The target was the CTO1 family protein C17G9.12c from Schizosaccharomyces pombe.

Target sequence: MLYIVDFDETITTYDTIHLLAEAVNKPEEWSVISDKYWQEYLAWREALPHSTTLTSYLPLLGGSRYLEEASIKRIEKSQYFSGLSEGALDNIVQLITLRAGFVEFINALVPDLRVSKTIFHVLSVNWSARVIEQTLLHHTDLTADLLCVHANDFDFDTSTNTTNGRILARNASSLLMNSTDKVREFRRIVQTDAVSSPLNVVYIGDSPTDFGCLQISPISILMRSNQKYYDILSRFEDVQLVDISEFPVQKAVPGKKIIYTCSDWCAIQKAFLA

Starting nanobody: EVQLVESGGGLVQPGGSLRLSCAASGFTVSSNYMSWVRQAPGKGLEWIGRIYTSGSTSYNPSLKSLVTISRDNSKNTLYLQMNSLRAEDTATYYCARSQWYRVGSDYWGQGTTVTVSS

All structures and outcomes here are computed predictions, untested by experiment.

## Candidate 1: positions 103 and 105

With V to T at position 103 and S to A at position 105 (numbered sequentially along the chain), estimated affinity stayed close to that of the starting design, which remained the running best. In the binder's CDR3, V103 had rested against target Y41, W44 and S64. Threonine, similar in size but polar, traded target Y41 for L61 and hydrogen-bonded to S64 and E68. Position 105 bonded to target Y229 through its backbone, which alanine did equally.

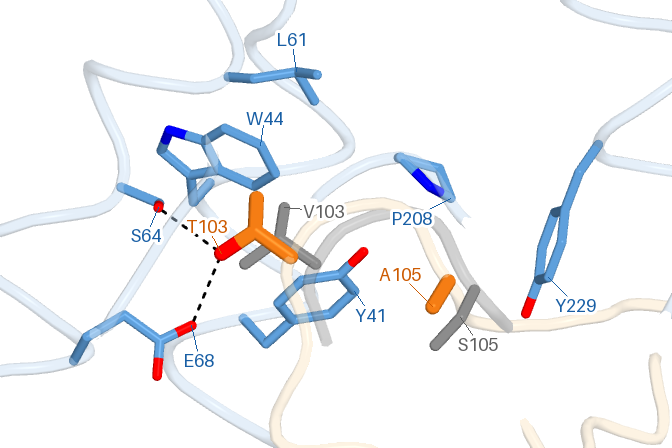
V to T at position 103 and S to A at position 105 (old side chains gray, new orange), with target W44, S64, E68 and Y229 (blue). Only one of the repeated predictions is pictured each time, with dashes for its possible hydrogen bonds; the description keeps to bonds found in a majority of the models.

## Candidate 2: positions 32, 99 and 103

Combining N to H at position 32, Q to H at position 99 and V to T at position 103 brought a large predicted regression. Binder N32 had made no lasting contact, whereas Q99 had hydrogen-bonded to target Y37 and lain against Y41. Histidine may have fitted poorly there, but the complex was too uncertain to tell.

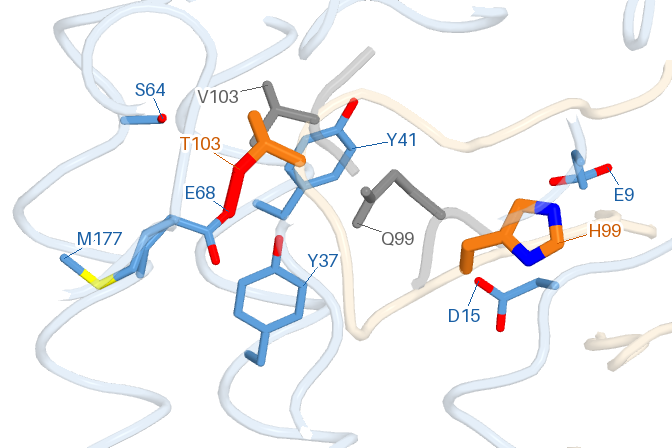
Q to H at position 99 and V to T at position 103, with target Y37, Y41 and E68.

## Candidate 3: positions 54 and 103

Grafting S to R at position 54 and V to T at position 103 onto the running best slightly improved its modelled grip, and both were carried forward. In CDR2, the long arginine reached target E22 and hydrogen-bonded to N25, where serine had lacked a steady partner. Binder T103 kept valine's packing while bonding to target S64 and E68. Either replacement could have contributed.

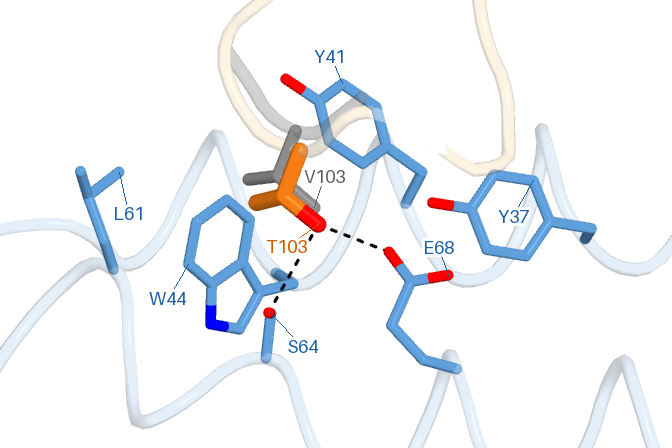
V to T at position 103, with target Y41, W44, S64 and E68.

## Candidate 4: positions 50, 53 and 101

After R to W at position 50, T to H at position 53 and Y to F at position 101, predicted binding was greatly reduced. Binder R50 had formed a salt bridge with target D35, while binder T53 and Y101 had hydrogen-bonded to target E22 and D15, respectively. Disturbing these links to acidic residues may have been costly, although no reliable structure emerged to show which mattered.

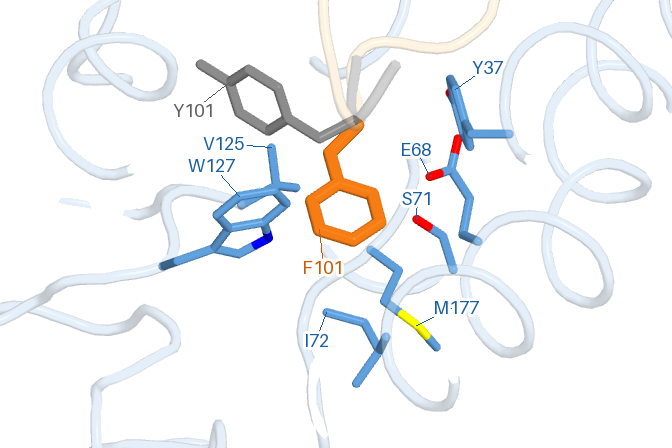
Y to F at position 101, with target Y37, V125 and W127.

## Candidate 5: positions 33, 54, 102 and 106

Together, Y to I at position 33, R to Y at position 54, R to Q at position 102 and D to M at position 106 made for a far worse predicted binder. Binder Y33 had hydrogen-bonded to target W30, and binder R54 to target N25. Salt bridges had joined binder R102 to target E9, D15 and D206, and binder D106 to target R45. The neutral replacements could not supply those bridges, but the candidate's placement was uncertain and no single cause could be identified.

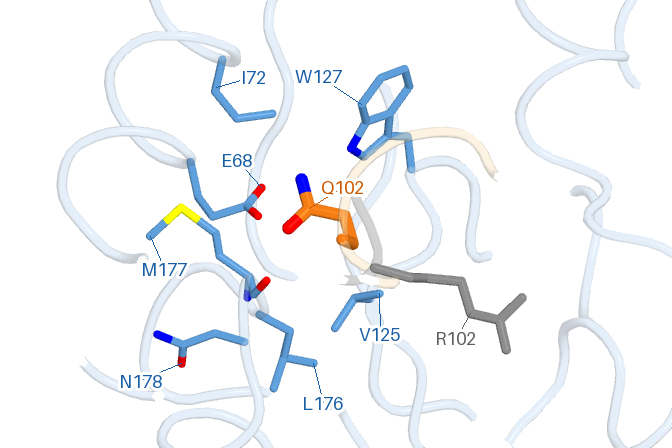
R to Q at position 102, with target E68, W127 and M177.

## Candidate 6: positions 54 and 105

With R to S at position 54 and S to K at position 105, estimated affinity fell far below that of the running best. No dependable binding arrangement was found. Serine at 54 had been tolerated in the starting design, so suspicion fell on lysine, perhaps too long or too charged where the binder's backbone met target Y229.

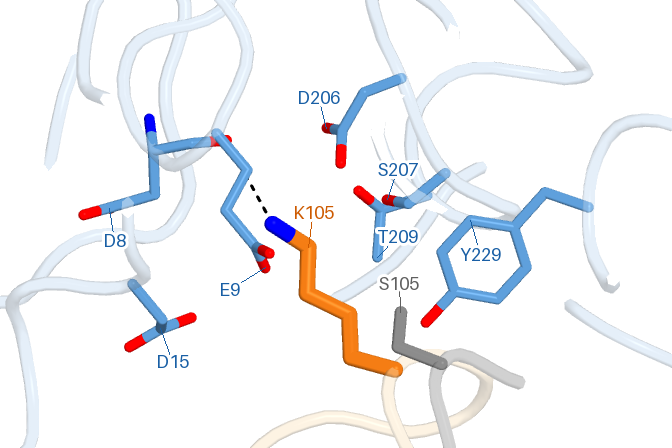
S to K at position 105, with target D206, T209 and Y229.

## Candidate 7: positions 54, 56, 64, 101 and 104

This candidate combined R to K at position 54, S to R at position 56, K to Q at position 64, Y to F at position 101 and G to L at position 104. It was a predicted improvement and became the running best.

Binder L104 added hydrophobic packing that glycine could not offer, against target W44, L48 and P208. Binder F101 lost tyrosine's hydrogen bond to target D15 and settled among the target aromatics W30, Y37 and W127. Binder R56 lay along target P27 and E28, where serine had only grazed P27. Binder K54 merely brushed target N25, and framework position 64 still had no steady contact. The added packing plausibly explained the gain, though no replacement was tested alone.

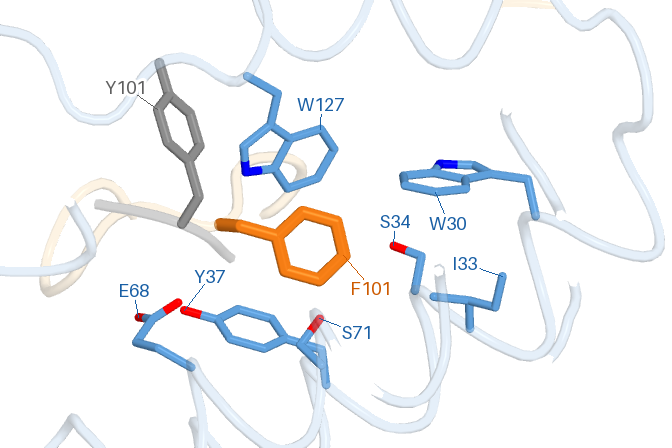
Y to F at position 101, with target W30, Y37 and W127.

## Candidate 8: positions 98, 102 and 103

Introducing S to L at position 98, R to W at position 102 and T to I at position 103 greatly loosened the modelled grip. Binder S98 had sat against target W38, binder R102 among target carboxylates, and binder T103 in a hydrogen bond with target E68. Larger, less polar side chains may have crowded the loop, but there was no trustworthy structure to confirm this.

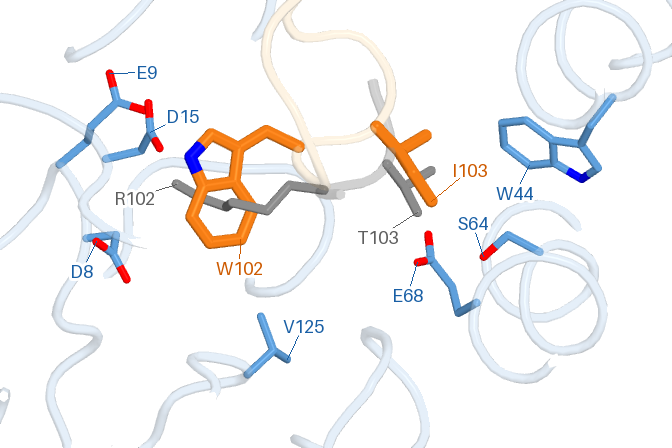
R to W at position 102 and T to I at position 103, with target E9, D15, W44 and E68.

## Candidate 9: positions 98 and 102

S to D at position 98 and R to F at position 102 made for a better predicted binder, which became the running best. Position 98 stayed against target W38. Position 102 gave up its salt bridges to target D6, E9, D15 and D206 and instead nestled against Y41, W44, L61, S64 and E68, its backbone bonding to Y37 and E68. Binder F101 now lay against target D15, I17 and H18. Seating a ring on a partly aromatic surface may have outweighed the lost charge pairs, though aspartate's share was not separated.

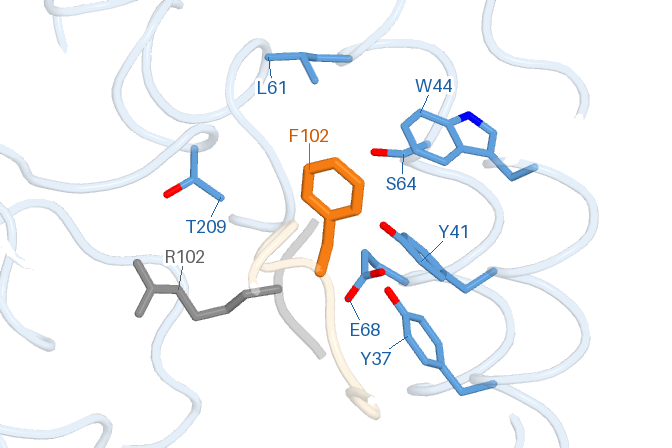
R to F at position 102, with target Y41, W44, L61 and E68.

## Candidate 10: position 102

F to S at position 102 gave a lower estimated affinity than the running best. The small, polar serine lost the ring's contacts around target Y41, W44 and L61 and only skimmed D15. This lone replacement supported the inference that phenylalanine's packing mattered.

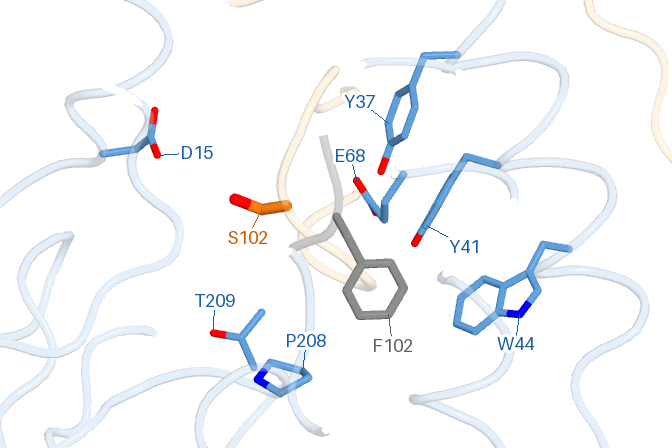
F to S at position 102, with target D15, Y41 and W44.

## Candidate 11: positions 101 and 102

F to S at both positions 101 and 102 was a predicted regression. Both serines made backbone bonds to target Y37, and binder S102 also bonded to target E68 and M177. These polar links apparently could not repay the ring packing lost around target I17, H18, Y41 and W44.

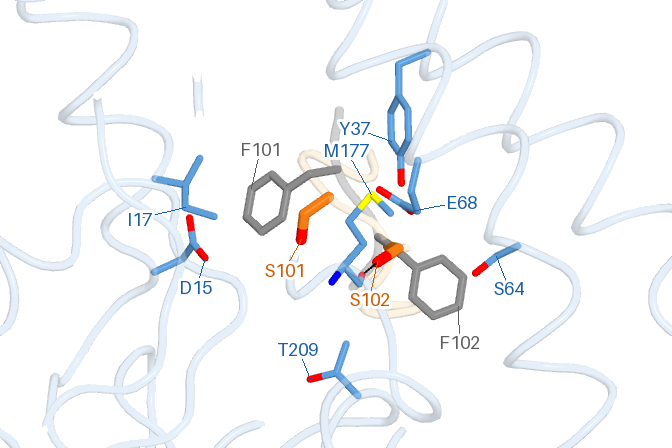
F to S at positions 101 and 102, with target I17, Y37, E68 and M177.

## Candidate 12: position 56

R to Y at position 56 left the modelled grip about the same and was not kept. Tyrosine covered target P27 and E28 as arginine had, and touched S31 without arginine's hydrogen bond. A positive charge therefore seemed dispensable here.

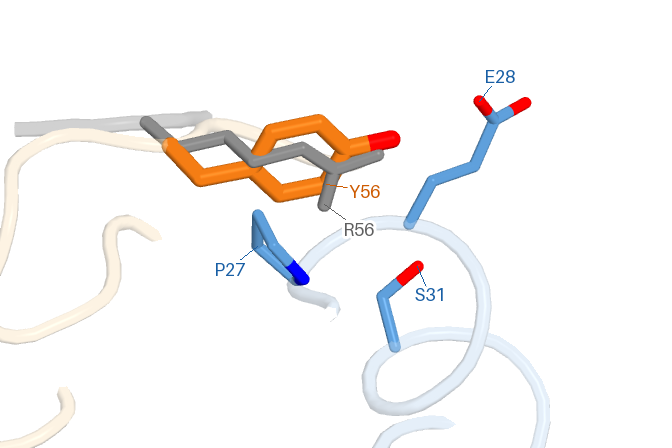
R to Y at position 56, with target P27, E28 and S31.

## Candidate 13: positions 101, 102 and 104

After F to S at positions 101 and 102 and L to G at position 104, predicted binding was reduced. Both rings were gone, as was leucine's packing against target Y41 and P208. The loop's backbone still bonded to target Y37, E68 and Y229, suggesting again that such bonds could not replace hydrophobic bulk.

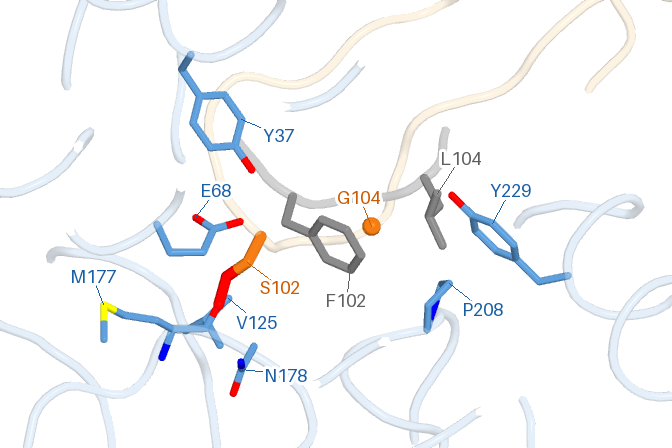
F to S at position 102 and L to G at position 104, with target Y37, E68, P208 and Y229.

## Candidate 14: positions 100 and 102

W to V at position 100 and F to S at position 102 made for a worse predicted binder. Binder W100 had spanned target I17, H18, A21, W30, S34 and W127, whereas valine reached only H18 and W30. Serine again lost the packing at target Y41 and W44. Because that replacement was unfavorable alone, valine's own cost remained unknown.

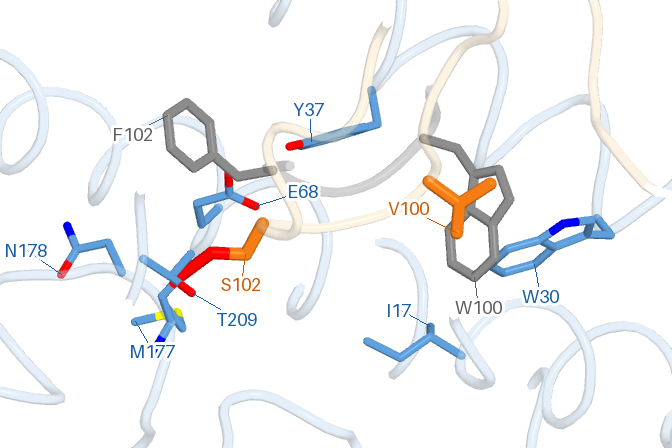
W to V at position 100 and F to S at position 102, with target I17, W30, Y37 and E68.

## The final design

Candidate 9 was the overall best, predicted to bind far better than the start. It differed from that design by K54, R56, Q64, D98, F101, F102, T103 and L104.

Final sequence: EVQLVESGGGLVQPGGSLRLSCAASGFTVSSNYMSWVRQAPGKGLEWIGRIYTKGRTSYNPSLQSLVTISRDNSKNTLYLQMNSLRAEDTATYYCARDQWFFTLSDYWGQGTTVTVSS

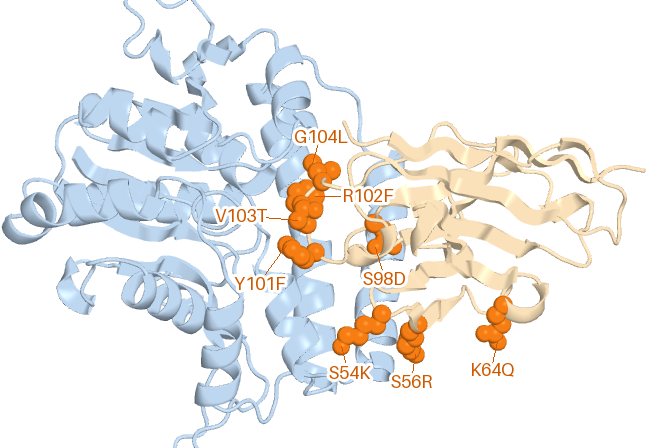
The final complex, with the target pale blue, the binder pale orange and the changed side chains as orange spheres.

The predictions favored large hydrophobic side chains in the binder's CDR3: W100 and F101 around target I17 and H18, L104 against target Y41 and P208, and, best supported, F102 against target Y41, W44 and L61. Around these, the favored design kept binder R50 paired with target D35, binder D106 paired with target R45 and K228, and framework W47 and W108 against target W38. Binder position 56 accepted either arginine or tyrosine.

The predictions disfavored serine at 102, alone or with smaller neighbors. They went most strongly against combinations that removed the charge at 50 or 106, introduced histidine at 99 or lysine at 105, or enlarged 98, 102 and 103 together.